# Fitting a nanobody to a bacterial ribosome-associated protein

A surface that mixes hydrocarbon with charge poses a chemical problem: a binder must cover the greasy patches while replacing the hydrogen bonds that buried polar groups once made with water. The site studied here, on a bacterial ribosome-associated protein, combines aliphatic helix residues, a tyrosine, and loops and strands bearing acidic side chains. The binder is a 126-residue nanobody. Nothing here is measured, and all structures and effects on binding are model predictions.

Target sequence: MIEFELSSEYIELIKLLKRLQLVESGGQAKLVVDEGYVLLNGEVEYRKRAKIRPGDIIEFDGQKILVK

Starting nanobody: QVQLVESGGGLVQPGGSLRLSCAASGSIFSLVAMGWYRQAPGKQRELVAHITSYGSTDYADSVKGRFTISRDNAKNTVYLQMNSLKPEDTAVYYCNEVILRWDDDTPIPTPTPRSWGQGTQVTVSS

Predicted complex (target, then binder):
């Protein structure tokens, strides 16, 4: 499990994926979200700019990310 | 989405080896987990191995120690090296993308609802 600590109120989903280096570019982040490979709190998330807040859990490519 | 072409199957004797290949097309291959599945006549398709985009692997108990999954992201290809083959390994083998959902600390592989390829037949018989 990866823990990610927010310094702001929220982070956009695709920015989080890039920040954690789970993808190499914003284009890749958009692609994996658009194609349904990213889960937010157990459900597939298709919104590229979903606002991720403390307490949210992201799952992608075998990684589980707790945002706090 | 990827298009998937499996190859490398054949007829081998028990104890033999085969190397399967899965050629994928599309831009997403290097970003997602991939898996090998098999389906014997009259049975459900089952996952035998999966590999994440960064190379972490897992195997079904029935093939652990005998099969090795690997990938070459530059060539959009996933492989299955099958050693010490047994008659019960006889099946059509397919590759596909895998979504890993977590149940507590255990990742649960789920195949995507993508189109399956034609597969490649593996027959282990004396």
């Amino acid at each position: 499990m990866i823990e990610f600590e927010l310094s702001s109120e929220y982070i956009e989903l695709i920015k989080l994926l890039k920040r954690l280096q789970l993808v190499e570019s914003g284009g890749q982040a958009k692609l994996v979200v658009d194609e349904g490979y990213v889960l937010l709190n157990g459900e597939v998330e298709y919104r590229k700019r979903a606002k991720i807040r403390p307490g949210d859990i992201i799952e992608f490519d075998g990684q589980k990310i707790l945002v706090k | 989405q990827v298009q998937l072409v499996e190859s490398g199957g054949g007829l081998v004797q028990p104890g033999g080896s085969l190397r399967l290949s899965c050629a994928a097309s599309g831009s997403i291959f290097s970003l997602v987990a991939m898996g090998w599945y098999r389906q014997a006549p009259g049975k459900q398709r089952e996952l035998v191995a999966h590999i994440t985009s960064y190379g972490s692997t897992d195997y079904a108990d029935s093939v652990k120690g005998r099969f090795t999954i690997s990938r070459d992201n530059a060539k959009n290809t996933v492989y299955l090296q099958m050693n010490s083959l047994k008659p019960e390994d006889t099946a059509v083998y397919y590759c596909n993308e895998v979504i890993l959902r977590w149940d507590d600390d255990t990742p649960i592989p789920t195949p995507t609802p993508r189109s399956w390829g034609q597969g490649t037949q593996v027959t282990v018989s004396s």

Residues are numbered sequentially along each chain, without an antibody numbering scheme. Substitutions are always in the binder, and each mutant is built on and compared with the current lead, initially the starting nanobody.

## S27F + L100F

Predicted binding is weaker with S27F + L100F. In the lead, S27 of CDR1 only grazes target L31, while L100 of CDR3 rests against target G62. The mutant cannot be placed reliably on the target. Either new ring might crowd the interface, but their effects cannot be separated.

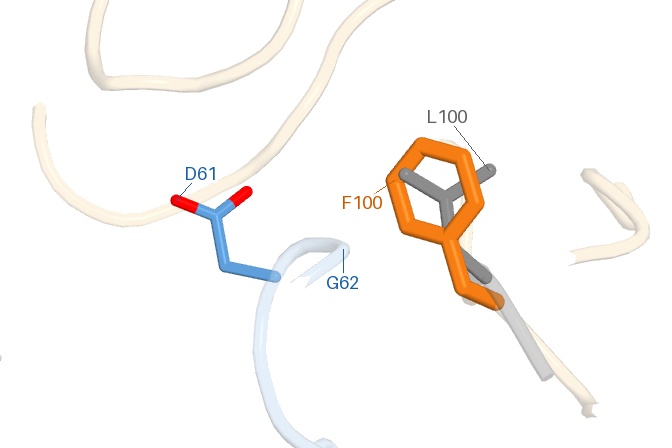
L100F near target D61 and G62, with the old side chain gray, the new one orange and target residues blue. Only one of the repeated predictions is pictured each time, with dashes for its possible hydrogen bonds; only those that persist from model to model count as bonds in the text.

## L31M + V32Y

The CDR1 pair L31M + V32Y is predicted to impair binding. Binder L31 normally lies against Q28 and V32 of the target helix, and binder V32 touches target Y37. A flexible methionine and a much larger tyrosine may fit this surface poorly, though the mutant's pose is too uncertain to tell.

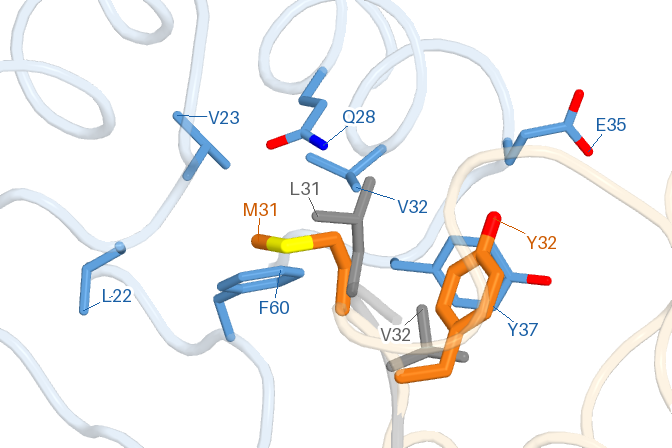
L31M + V32Y with target residues including Q28, V32 and Y37.

## A33N + Y54Q + T112I

A33N + Y54Q + T112I also gives weaker predicted binding. The backbone of A33 (CDR1) hydrogen-bonds to target D61, and T112 (CDR3) contacts target Y37. Y54 (CDR2) covers target D61 and Q63, hydrogen-bonding to the backbone of the former and to the latter. Glutamine remains polar but lacks the broad ring, a plausible cost that stays unproven without a dependable pose.

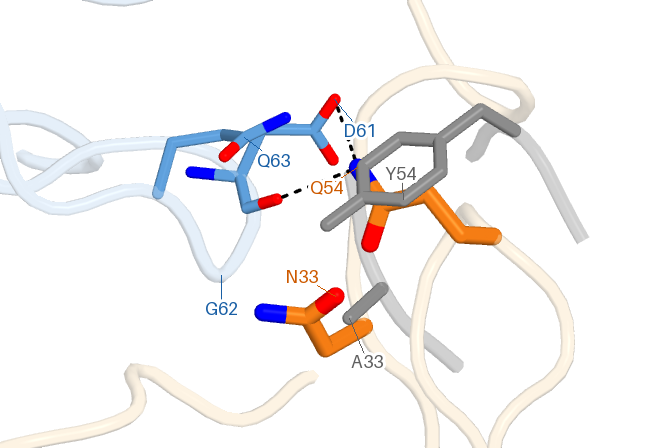
Y54Q and A33N beside target D61, G62 and Q63.

## V32T + Y54R + E97W

With V32T + Y54R + E97W, predicted binding is weaker. Binder V32 and E97 (CDR3) both touch target Y37, and E97 also hydrogen-bonds to it. Tryptophan cannot accept that bond as a carboxylate can, threonine makes the neighboring surface more polar, and arginine removes the ring from binder position 54. No trustworthy complex emerges to distinguish these explanations.

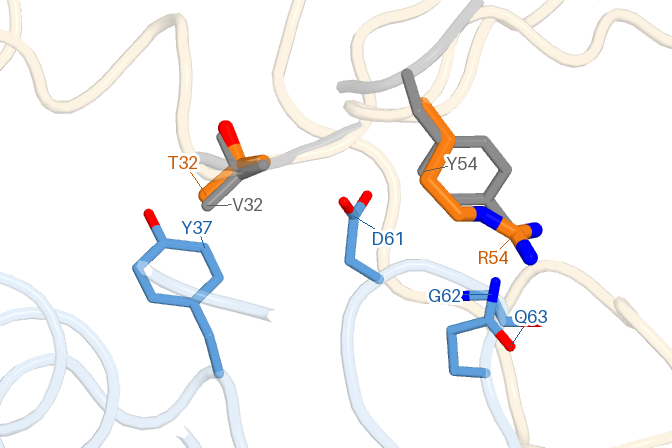
Y54R and V32T laid onto the earlier design's pose, with target Y37, D61, G62 and Q63.

## T106G

T106G leaves predicted binding essentially unchanged. Neither threonine nor glycine at this CDR3 position keeps steady contact with the target. Binder W102 gains a hydrogen bond to the backbone of target G62, without evident benefit, and the substitution is not kept.

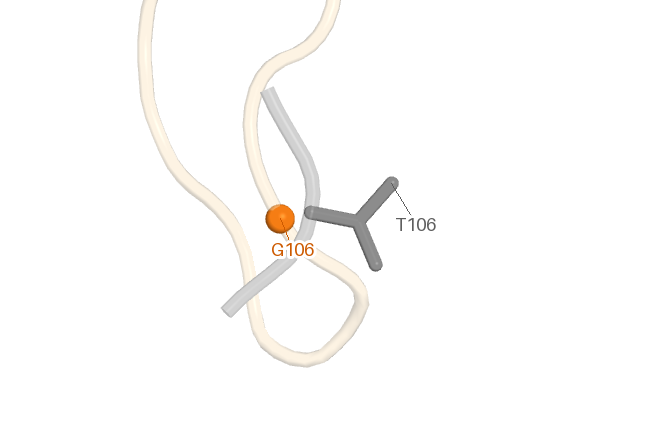
T106G, with no target residue close enough to be drawn.

## A33H + E97W + L100H

A33H + E97W + L100H is predicted to impair binding. Rings replace the binder's small A33 beside target D61, its E97 carboxylate at target Y37 and its L100 against target G62. Added bulk or lost hydrogen bonding could be responsible, but the new contacts cannot be modelled with confidence.

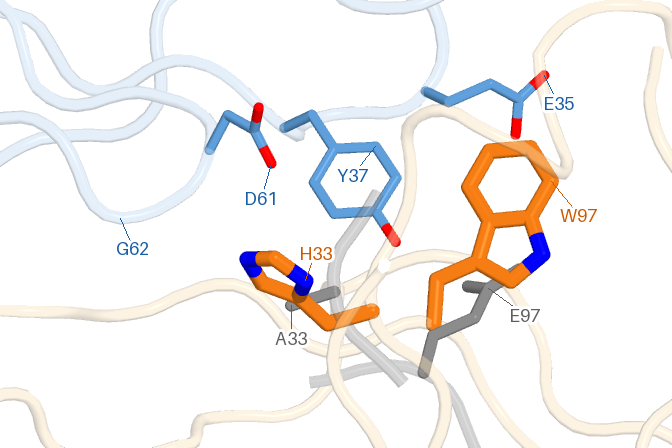
E97W and A33H with target E35, Y37, D61 and G62.

## A33S

Predicted binding is about the same with A33S. Serine preserves the backbone hydrogen bond to target D61 and adds one from its hydroxyl. The new bond may merely repay the cost of taking both groups out of water. The starting nanobody remains the lead.

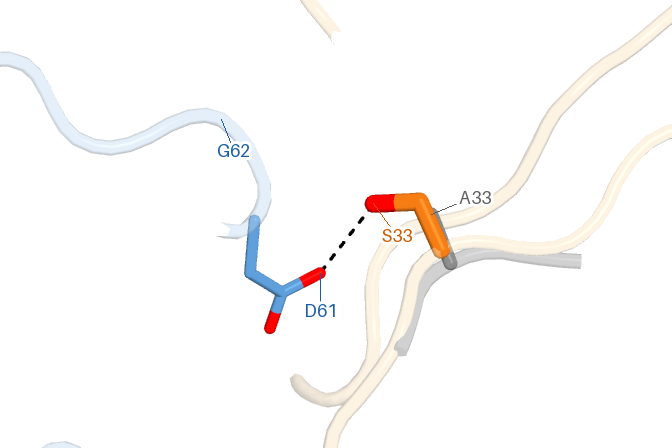
A33S beside target D61 and G62.

## I28N + S53N + R101W

I28N + S53N + R101W weakens predicted binding. I28 (CDR1) fits against target L31, V32, E35 and Y37, a largely nonpolar patch that seems ill suited to asparagine. S53 (CDR2) hydrogen-bonds to target D61 through both backbone and side chain, while R101 (CDR3) lies along target L39 and bonds to the backbone of target G42. With all three replaced, the pose is uncertain and no single cause can be identified.

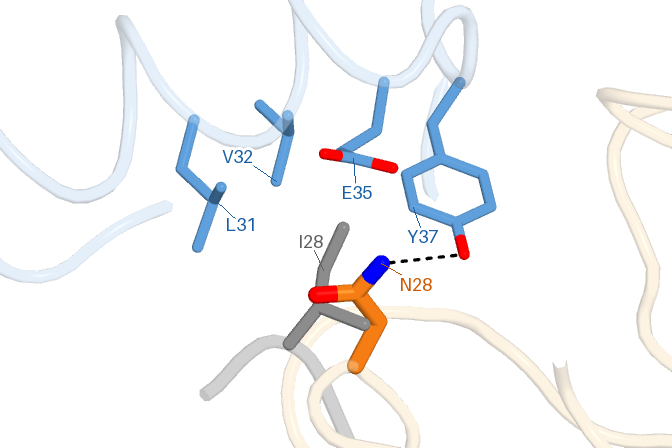
I28N facing target L31, V32, E35 and Y37.

## I28L + A33P

Predicted binding is stronger with I28L + A33P, which becomes the current lead. Leucine retains contact with target L31, E35 and Y37, although its contact with target V32 appears marginal. Proline has no backbone NH, so it gives up the hydrogen bond to target D61 and presses its ring against that residue instead.

Elsewhere, binder T52 now touches target D61, binder I99 meets target Y37, and binder R114 forms a salt bridge with target E35. A stiffer CDR1 could encourage this broader fit, but neither substitution is tested alone.

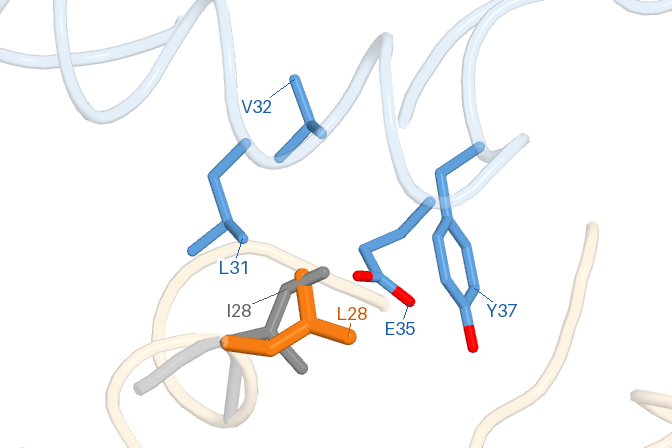
I28L against target L31, V32, E35 and Y37.

## T112Y

T112Y is predicted to improve binding and is carried forward. In the current lead, this CDR3 threonine only brushes target Y37. Tyrosine reaches farther, contacting target E35 and Y37 and hydrogen-bonding to the E35 backbone. A ring tipped with a hydroxyl suits such a mixed surface, apparently enough to offset the loss of binder R114's salt bridge to target E35.

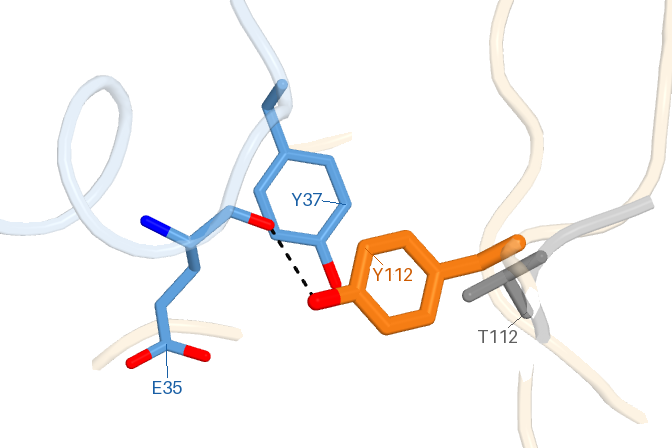
T112Y beside target E35 and Y37.

## R101S

Predicted binding is far weaker with R101S. Arginine lays its long side chain against target L39 and reaches the backbone of target G42. Serine only skims target L39 and E59, the G42 hydrogen bond disappears, and neighboring binder W102 loses its packing against target G62. This position seems to need reach as well as polarity.

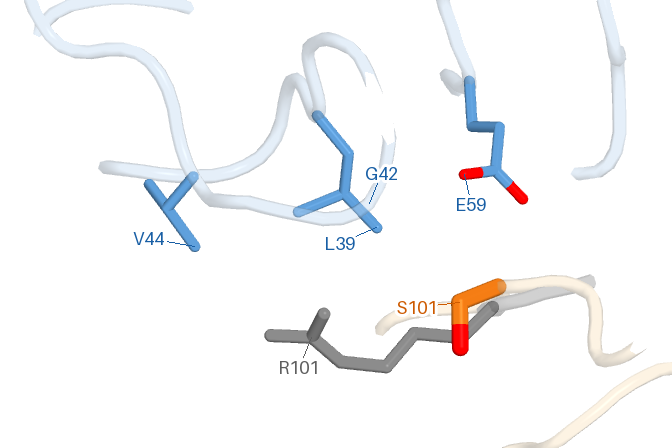
R101S with target L39, G42, V44 and E59.

## L28I + L31K

L28I + L31K makes little difference to predicted binding and is set aside. Isoleucine touches target L31, V32 and Y37 but not E35. Lysine keeps contact with target Q28, exchanges target V32 for V23 and E24, and forms a salt bridge with E24. Meanwhile, binder Y54 loses its hydrogen bond to target Q63, so gains and losses may cancel.

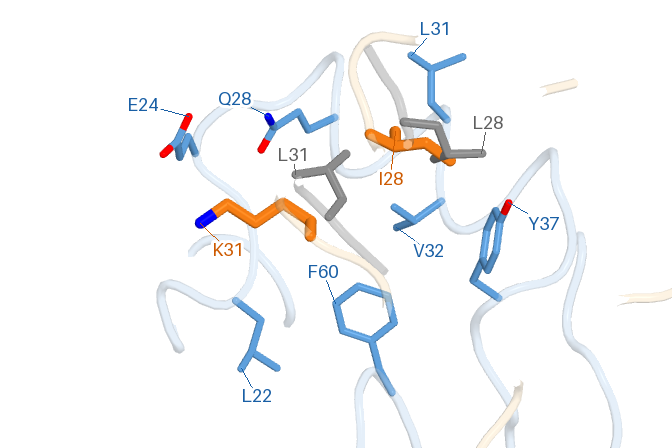
L31K and L28I with target residues including E24, Q28, V32 and Y37.

## L31W + S53G

L31W + S53G is predicted to impair binding severely. Tryptophan leaves target V32 and contacts target V23, E24 and Q28, as lysine does, but cannot form a salt bridge. Glycine keeps only the backbone hydrogen bond to target D61, and binder Y54 loses its bonds to the target's D61 backbone and Q63. Disruption of this CDR2 network is a likely cause, though either substitution could contribute.

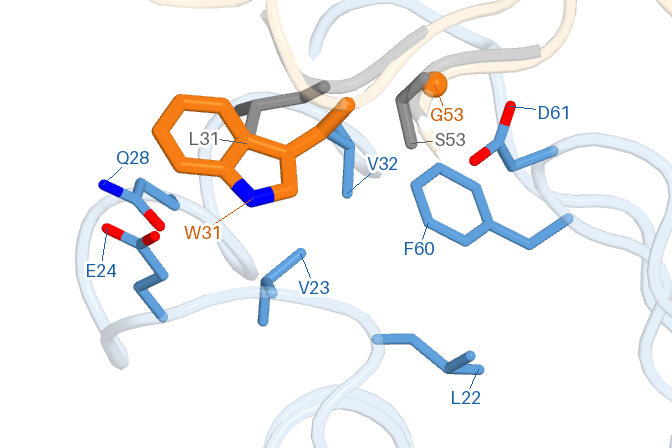
L31W + S53G with target residues including V23, E24, Q28 and D61.

## L100M

Predicted binding is weaker with L100M. Methionine still rests against target G62, while binder Y54 loses its packing against target Q63. Branched leucine may hold the local fit better than a flexible chain, but the contacts offer little explanation.

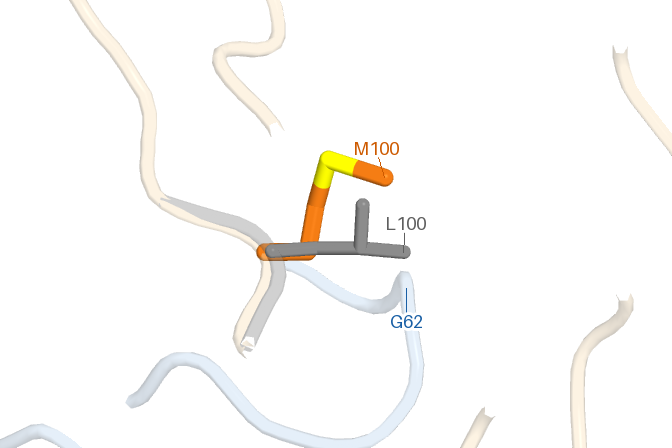
L100M next to target G62.

## L28I + I108T + T110I

L28I + I108T + T110I strengthens predicted binding and becomes the current lead. Restored I28 touches the same target residues as leucine: L31, V32, E35 and Y37. CDR3 positions 108 and 110 have no persistent target contact before or after.

Binder R114 now hydrogen-bonds to the target's E35 backbone and lies against Y37, interactions that binder Y112 gives up. An indirect adjustment of CDR3 is plausible, but the gain cannot be assigned to one substitution.

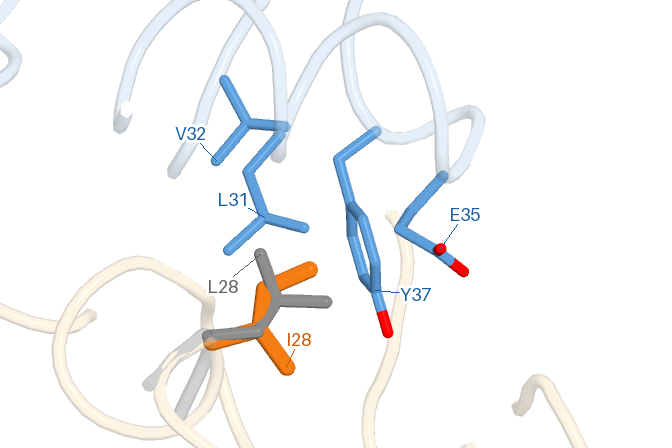
L28I against target L31, V32, E35 and Y37.

## P33A + Y54R + W102I

With P33A + Y54R + W102I, predicted binding is much weaker. Alanine recovers its backbone hydrogen bond to target D61, but arginine loses tyrosine's hold on target D61 and Q63 and only grazes target Q21, L22 and D61. Binder W102 spans target E59, G62, Q63 and K64, whereas isoleucine packs against K64 alone, despite backbone hydrogen bonds to E59 and K64.

Binder I99 also shifts from target Y37 to L39, and binder Y112 returns to target E35 as R114 lets go of E35 and Y37. The loss of two broad aromatic surfaces probably matters, although the three effects are not separated.

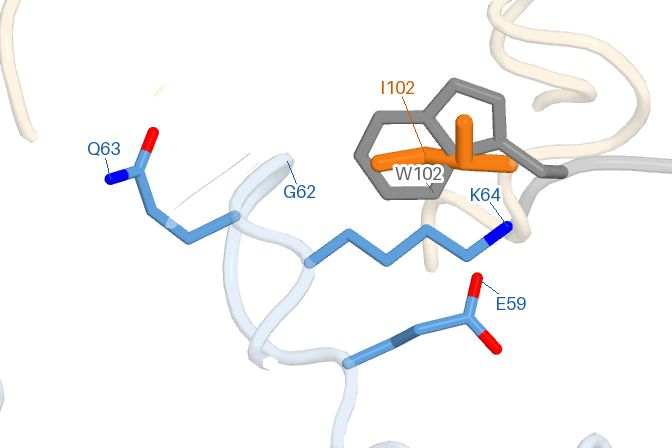
W102I with target E59, G62, Q63 and K64.

## The resulting nanobody

The best design is the lead produced by L28I + I108T + T110I. It differs from the start by A33P + I108T + T110I + T112Y, and it has far stronger predicted binding and a confidently modelled interface.

Final sequence: QVQLVESGGGLVQPGGSLRLSCAASGSIFSLVPMGWYRQAPGKQRELVAHITSYGSTDYADSVKGRFTISRDNAKNTVYLQMNSLKPEDTAVYYCNEVILRWDDDTPTPIPYPRSWGQGTQVTVSS

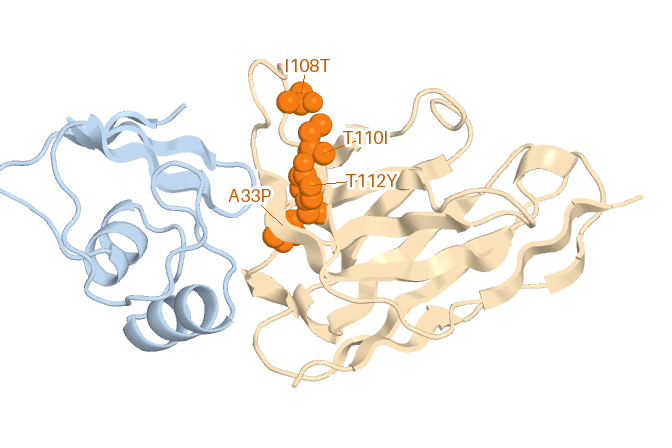
The whole final complex, with the target pale blue, the binder pale orange and side chains that differ from the start as orange spheres.

## What this target asks of a binder

Around target Y37 and the adjoining helix, the predictions favor aliphatic side chains at binder positions 28, 31, 32 and 99, with E97 hydrogen-bonding to the tyrosine. Isoleucine and leucine both serve at binder position 28. Tyrosine is favored over threonine at 112, although R114 ends up making the contacts with target E35 and Y37.

At target D61, they favor a compact binder P33 alongside T52, the hydroxyl of S53 and the ring and hydrogen bonds of Y54. Along target L39 and G42 and the E59 to K64 stretch, they favor leucine at binder position 100, a long hydrogen-bond donor such as arginine at 101 and a broad aromatic at 102. Single substitutions support the choices at 100 and 101, while most other preferences rest on contacts and combined changes.

The predictions argue against shortening binder R101, stripping the CDR2 hydrogen bonds or the aromatic rings at 54 and 102, and adding bulk at several close contacts at once. An extra hydrogen bond or salt bridge does not by itself ensure stronger predicted binding.